The surface that this nanobody covered, on a response regulator from Sphingomonadales, combined nonpolar side chains on neighbouring helices with loops rich in aspartate and glycine. Every structure and binding outcome described here was computed, not measured.

Target sequence: MTRVFIVEDEFLIAMEMESVVRDLGHECVGTADDLETALSRASAEIDVALVDVNLADGATGPVVGARLAQEFGAEVIFVTANPAQLGDGVDGALGAVEKPVSLTILKDVLNYLMAVRRGENPSPPEQLRLFDQS

Starting nanobody: EVQLVESGGGLVQAGGSLRLSCAASGFTVSDALSDWYRQAPGKQRVVVASILEDGSTNYSNSVKGRFTISRDNAKNTVYLQMNSLKPEDTAVYYCAAFPLDEETNRLKLYWGQGTQVTVSS

The two are predicted to dock like this:
């Protein structure tokens, strides 16, 4: 079971993502729609964060992702319609998936992350763009 | 190399004003999201103001109407104008910026060293 934090400003999208997370047997430990709220609700219990780039307060998602990874130890995946806003990546974050995201894509991404956390060497799903670790 | 250097902190009486400066080098401030954070004794560091690349701004409810974030592109500097200061505004204030790093082409969060603001009653 993976503890998932969702950062998304569109209510119906956030609820859909939360539903998918729970249908896969994982726990949604919280949601947030902007930078201030994301940081105030974050905790070290987060295993994975799904973060949109464009939030209620603008394109603050990359800052949210960097902070969650660096200060709370979360594995951060961006879920965004605008992956170009991330350049070649965000330091500390694992990767990105381009919207729209189906149940199957989200399932594949979460299963990949669980396998990596178990010390396995899984193949990443095609829809997940891993950032270079150099 | 990216550096952020805050200045302008100090001791001020309640009701007074201060202007914090964050001088940036190694990137152009109009190309990056910049924030001001503060950390009061014994508390977590919280965001108080943001200015995005397109010039739009956001403020926490605790400072809205009293603080103004701005930037001067010619000086490559971000400012926080703090008016109507209260004792609860006492904190170390940090500038942060999120530029695209020229060498790696990756977004990286940088922090200044912080500047102390003390508001006496």
């Amino acid at each position: 079971m993976t503890r998932v934090f969702i950062v998304e400003d569109e209510f119906l999208i956030a609820m859909e993502m939360e539903s998918v997370v729970r249908d896969l047997g994982h726990e949604c430990v919280g949601t947030a729609d902007d930078l201030e709220t994301a940081l105030s609700r974050a905790s070290a219990e987060i295993d994975v964060a799904l973060v949109d780039v464009n939030l209620a307060d603008g394109a603050t998602g990359p800052v949210v992702g960097a902070r969650l990874a660096q200060e709370f130890g979360a594995e951060v995946i961006f879920v965004t319609a605008n992956p170009a806003q991330l350049g070649d990546g965000v330091d500390g974050a694992l990767g990105a998936v381009e919207k729209p995201v189906s149940l199957t894509i989200l399932k594949d991404v979460l299963n990949y992350l669980m396998a990596v956390r178990r010390g396995e060497n899984p193949s990443p799903p095609e829809q997940l763009r891993l950032f270079d670790q150099s | 190399e990216v550096q952020l250097v805050e200045s302008g902190g100090g001791l001020v009486q309640a009701g007074g004003s201060l202007r914090l400066s964050c001088a940036a080098s190694g990137f152009t401030v109009s190309d990056a999201l910049s924030d001001w954070y503060r950390q009061a004794p014994g508390k977590q560091r919280v965001v108080v103001a943001s200015i995005l690349e397109d010039g739009s701004t956001n403020y926490s409810n605790s400072v809205k109407g009293r603080f103004t974030i701005s930037r001067d592109n010619a000086k490559n500097t971000v400012y926080l104008q703090m008016n109507s200061l209260k004792p609860e505004d006492t904190a170390v204030y940090y500038c942060a910026a999120f530029p695209l790093d020229e060498e790696t082409n990756r977004l990286k969060l940088y922090w200044g060293q912080g500047t102390q603001v003390t508001v006496s009653s």

Residues are numbered sequentially along each chain, not by an antibody scheme. At the start, the nanobody framework met target Leu35, Glu36, Leu39 and Arg67, while CDR1 and CDR2 lay along target Asp57 to Val63. CDR3 reached from target Pro62 to the loop spanning Asp88 to Asp91. Each design was compared with the parent sequence, the best found up to that point, and only improvements were carried forward.

The N58H and T104N design was expected to be a weaker binder. His58 kept asparagine's packing on target Asp57 and its hydrogen bond to that residue's backbone, while Asn104, like threonine, only grazed target Asp88. These contacts did not explain the decline.

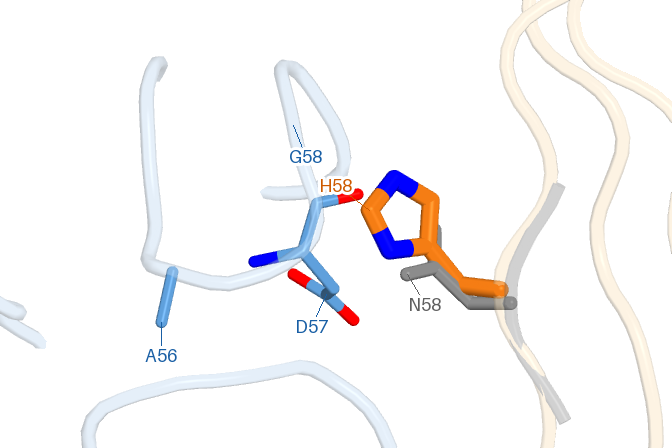
N58H is shown beside target Ala56, Asp57 and Gly58, with the old side chain gray, the new one orange and target residues blue. Here and below, any dashes link polar atoms that lie close in one sampled model; the discussion ignores those that don't recur across predictions.

L33Q was predicted to improve binding and entered the parent sequence. In CDR1, leucine had rested against target Thr60 and Val63, whereas glutamine kept only Val63. Binder Leu52 now reached target Thr60 and binder Phe98 reached target Val90, although binder Arg106 lost its salt bridge to target Asp91. The benefit may have come from this repacking more than from glutamine's own contacts.

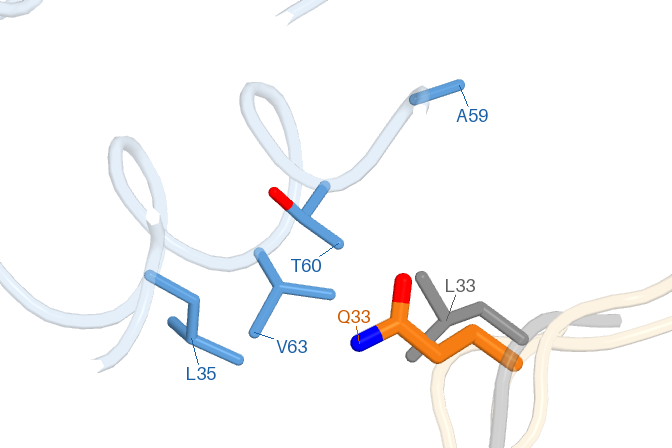
L33Q is shown with target Leu35, Thr60 and Val63.

With R106S and K108V, computed binding went down. In CDR3, Arg106 had lain against target Asp88 and Gly89 and hydrogen-bonded to the Asp132 backbone, while Lys108 had leaned on target Asp91. Their replacements scarcely reached the loop, suggesting that length, positive charge or both had suited this acidic surface.

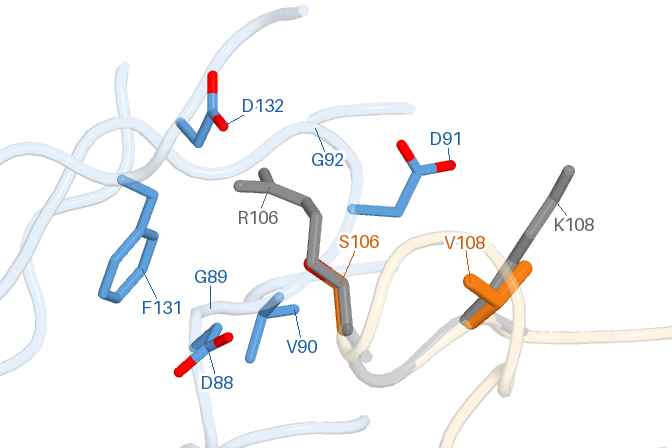
R106S and K108V appear with target Asp88, Gly89, Asp91 and Asp132.

L52N with N105H made the nanobody far less likely to bind, by the model. Leu52 in CDR2 had covered target Gly58 and Thr60, and Asn105 in CDR3 had hydrogen-bonded to target Asp88. The mutant could not be placed reliably on the target, so there were no new contacts to interpret.

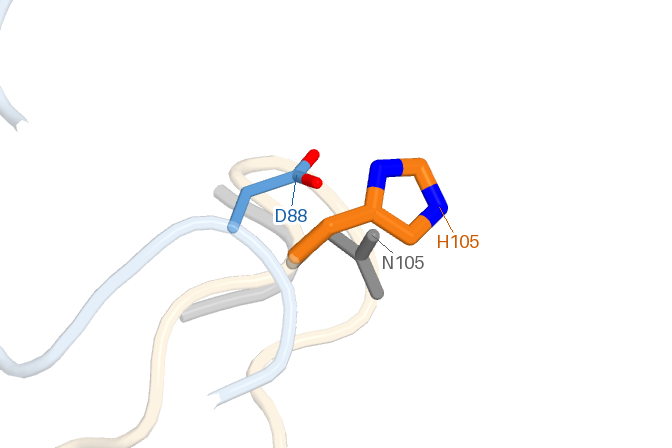
N105H is drawn beside target Asp88.

Combining F98Y and L109W was predicted to be very harmful. In the parent's CDR3, Phe98 sat on a nonpolar patch of target Pro62, Val63, Ala66 and Val90, and Leu109 met target Arg67. No dependable complex emerged. A buried hydroxyl or an oversized indole might have disturbed the fit, but the mutations were not tested separately.

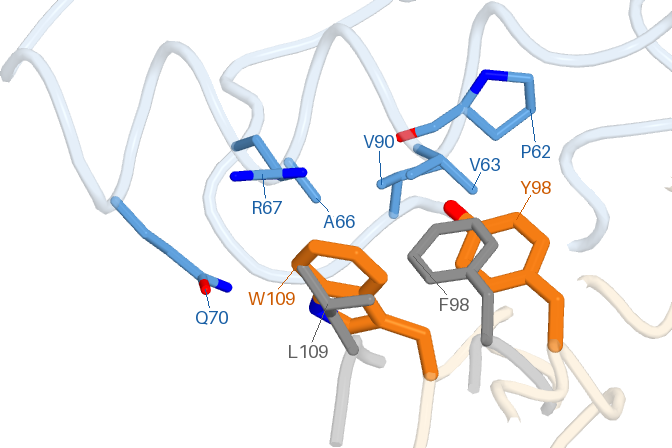
F98Y and L109W appear with target Pro62, Val63, Ala66, Arg67 and Val90.

D35Y sent computed binding sharply down. The CDR1 aspartate had hardly touched target Leu35 and Val63, and tyrosine packed against both. However, binder Gln33 left target Val63 for the Ala59 backbone, binder Leu52 lost target Thr60, and binder Asn58 lost its hydrogen bond to target Asp57. The ring apparently made room for itself at its neighbours' expense.

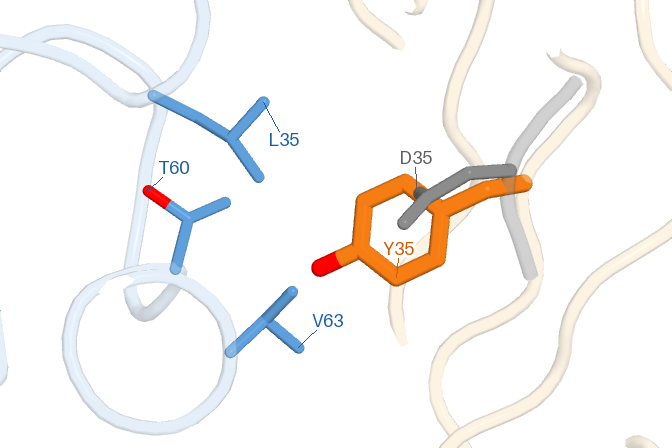
D35Y is shown with target Leu35, Thr60 and Val63.

The design carrying T104S and L107Y was expected to be a stronger binder, and it became the parent sequence. Tyr107 preserved leucine's packing on target Leu86 and Val90 and its backbone hydrogen bonds with target Gly89 and Asp91. Ser104 brushed target Asp88, where threonine had made no lasting contact. An aromatic ring may have covered the nonpolar surface better, though such similar contacts left the cause uncertain.

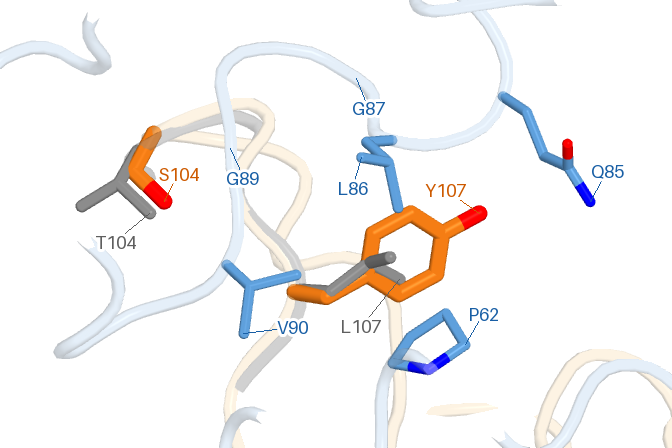
L107Y and T104S are drawn with target Gln85, Leu86, Gly89 and Val90.

S104K and Y107N together were predicted to impair binding severely. Lys104 reached much further than serine, touching target Asp88, Gly89, Phe131 and Asp132. Asn107, however, gave up tyrosine's packing on target Leu86 and Val90, and binder Asn105 lost its backbone pairing with target Asp88. New contacts at the edge seemingly could not replace a hydrophobic anchor.

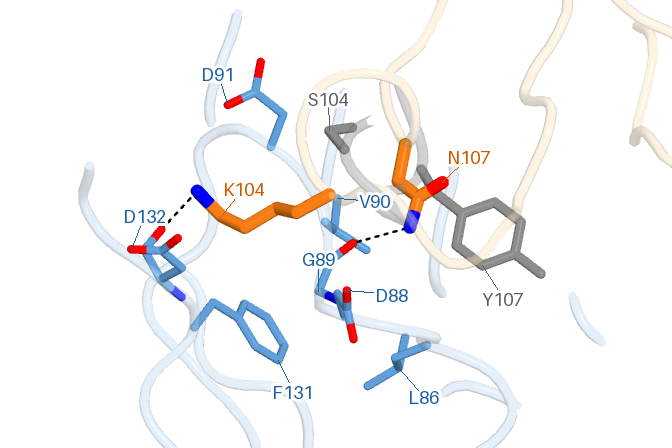
Y107N and S104K appear with target Leu86, Asp88, Val90 and Asp132.

For Q33I with F98W, the prediction was a much weaker binder. Gln33 and Phe98 had shared target Val63, but the mutant's position was too uncertain for contacts to be assigned. As with F98Y, a larger ring may have fitted poorly, although the accompanying mutation could also have been responsible.

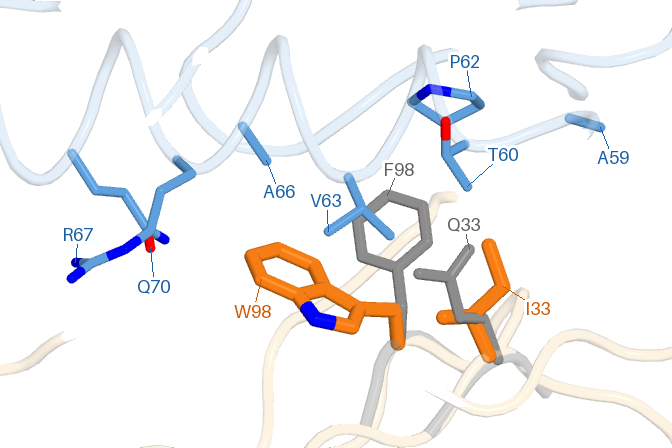
F98W and Q33I are shown with target Thr60, Pro62, Val63 and Ala66.

S104H left computed binding about level, so serine stayed. Both side chains merely skimmed target Asp88, consistent with a peripheral position that tolerated a change in size.

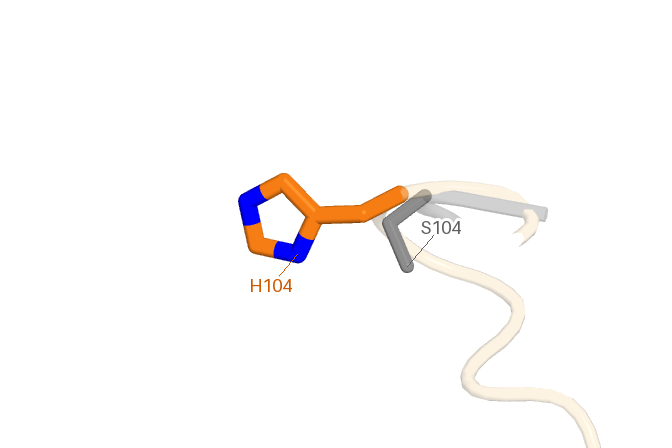
S104H is shown with no target residue near enough to draw.

Pairing Q33L with S50W was predicted to be harmless but brought no gain, and the parent sequence stood. Leu33 regained target Thr60 alongside Val63. In CDR2, Ser50 had only brushed target Leu35, whereas tryptophan packed against Leu35 and Asp57 and hydrogen-bonded to the latter. Since leucine had earlier fared worse than glutamine, Trp50 may have offset the reversion.

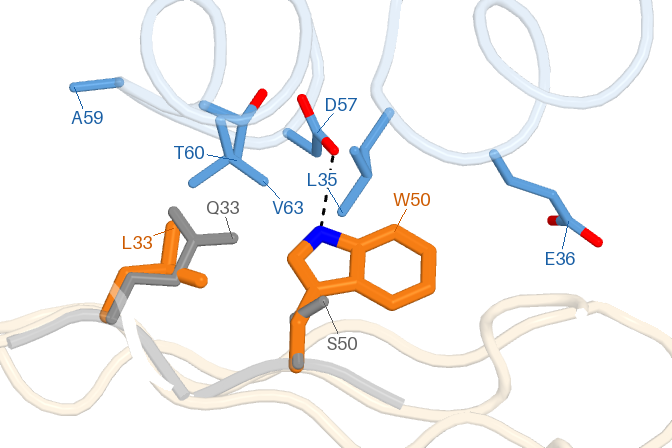
Q33L and S50W appear with target Leu35, Asp57, Thr60 and Val63.

With P99F and R106Y, computed binding went up, and both joined the parent sequence. Tyr106 retained arginine's contacts with target Asp88, Gly89 and the Asp132 backbone, and added target Val90 and Phe131. A ring with a hydroxyl plausibly suited this mix of nonpolar side chains and exposed backbone. Neither proline nor phenylalanine at binder position 99 touched the target steadily, but an effect on the shape of CDR3 remained possible.

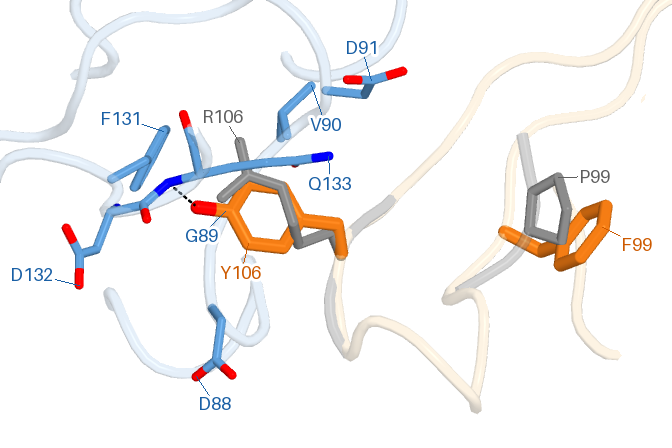
R106Y and P99F are drawn with target Asp88, Val90, Phe131 and Asp132.

The D35M and N105T design was less likely to bind, by the model. Unlike aspartate, Met35 pressed on target Val63, and binder Gln33 lost that contact, echoing D35Y. Thr105 still hydrogen-bonded to target Asp88 but lacked asparagine's backbone-to-backbone bond. Either disturbance could have accounted for the result.

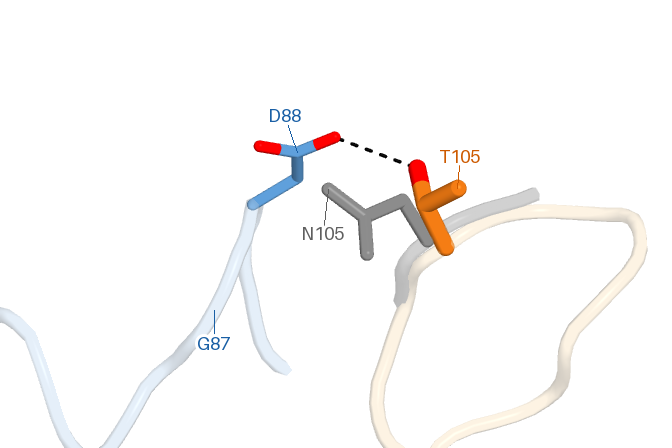
N105T is shown beside target Gly87 and Asp88.

Q33W plus L52E was predicted to impair binding greatly. Trp33 added target Leu35 to the Val63 contact, but Glu52 abandoned leucine's hold on target Gly58 and Thr60. The whole nanobody shifted, moving framework Val47 from target Leu35 and Glu36 to Arg67. Tryptophan's bulk, or a negative charge near target Asp57, may have driven the movement.

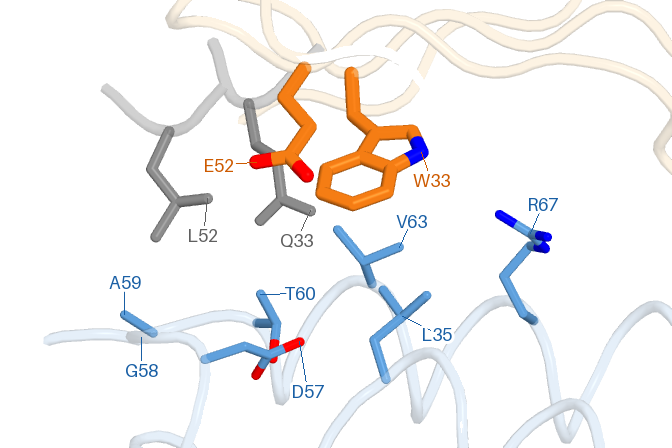
Q33W and L52E appear with target Leu35, Asp57, Gly58, Thr60 and Val63.

N105R made little difference to predicted binding and was not kept. Arginine lost asparagine's hydrogen bond to the side chain of target Asp88 but preserved the packing and backbone pairing, which perhaps mattered more. Despite the opposite charges, no salt bridge appeared.

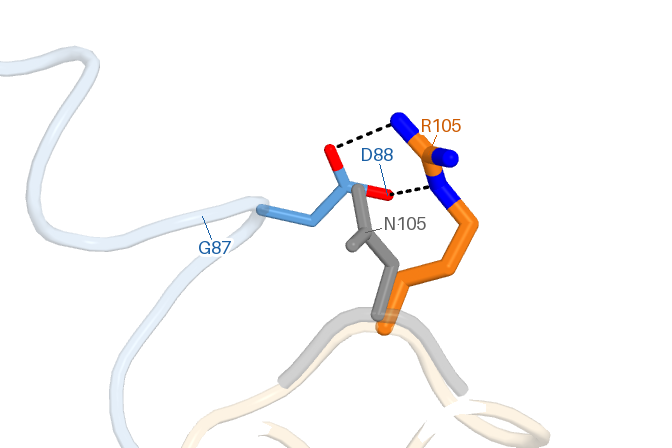
N105R is drawn beside target Gly87 and Asp88.

After F98W and Y107S, computed binding fell steeply. Trp98 held target Pro62 and Val63 but lost Val90. Ser107 maintained the backbone bonds to target Gly89 and Asp91, yet lost tyrosine's packing on Leu86 and Val90 and its hydrogen bond to the Gln85 backbone. Backbone pairing seemed insufficient without the nonpolar contacts around it.

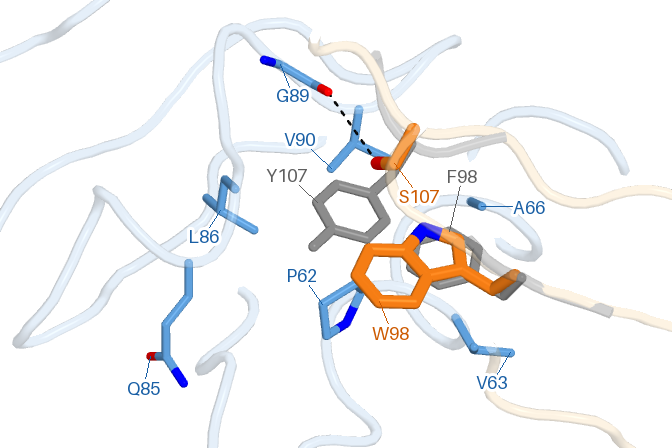
Y107S and F98W are shown with target Pro62, Val63, Gln85, Leu86 and Val90.

The best design overall carried L33Q, P99F, T104S, R106Y and L107Y. Its interface was modelled with confidence, and it was expected to be a far stronger binder than the starting nanobody.

Final nanobody: EVQLVESGGGLVQAGGSLRLSCAASGFTVSDAQSDWYRQAPGKQRVVVASILEDGSTNYSNSVKGRFTISRDNAKNTVYLQMNSLKPEDTAVYYCAAFFLDEESNYYKLYWGQGTQVTVSS

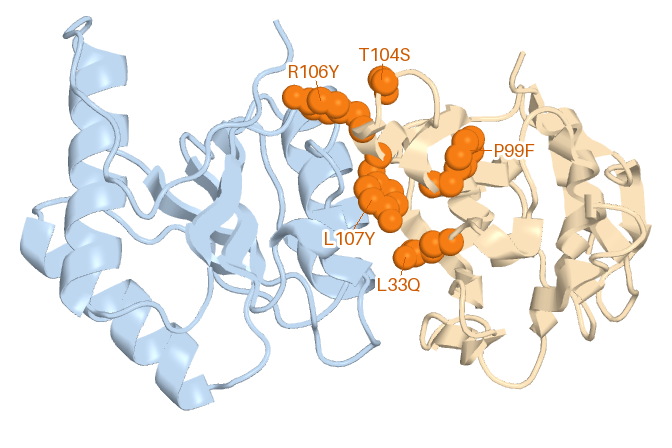
The final complex shows the target in pale blue and the binder in pale orange, with side chains that differ from the start as orange spheres.

Against this target, the predictions favored a CDR3 that covered nonpolar side chains while pairing with the loop backbone. That meant Phe98 on target Pro62, Val63 and Val90, Tyr106 reaching target Phe131, and a large hydrophobic or aromatic residue at 107, preferably tyrosine, on target Leu86 and Val90. At binder position 105, asparagine or arginine preserved the backbone bond to target Asp88. Outside CDR3, the preferred binder residues were Gln33, a compact Asp35, Leu52 and Asn58, with the unmutated framework residues Tyr37, Val47 and Trp111 resting on the target's helices.

The clearest thing to avoid was a bulky residue at binder position 35. The predictions also disfavored larger rings at 98, small polar residues at 107, short side chains at 106 and 108, and polar or acidic replacements at 52, although those lessons came from paired mutations whose separate effects remained unknown.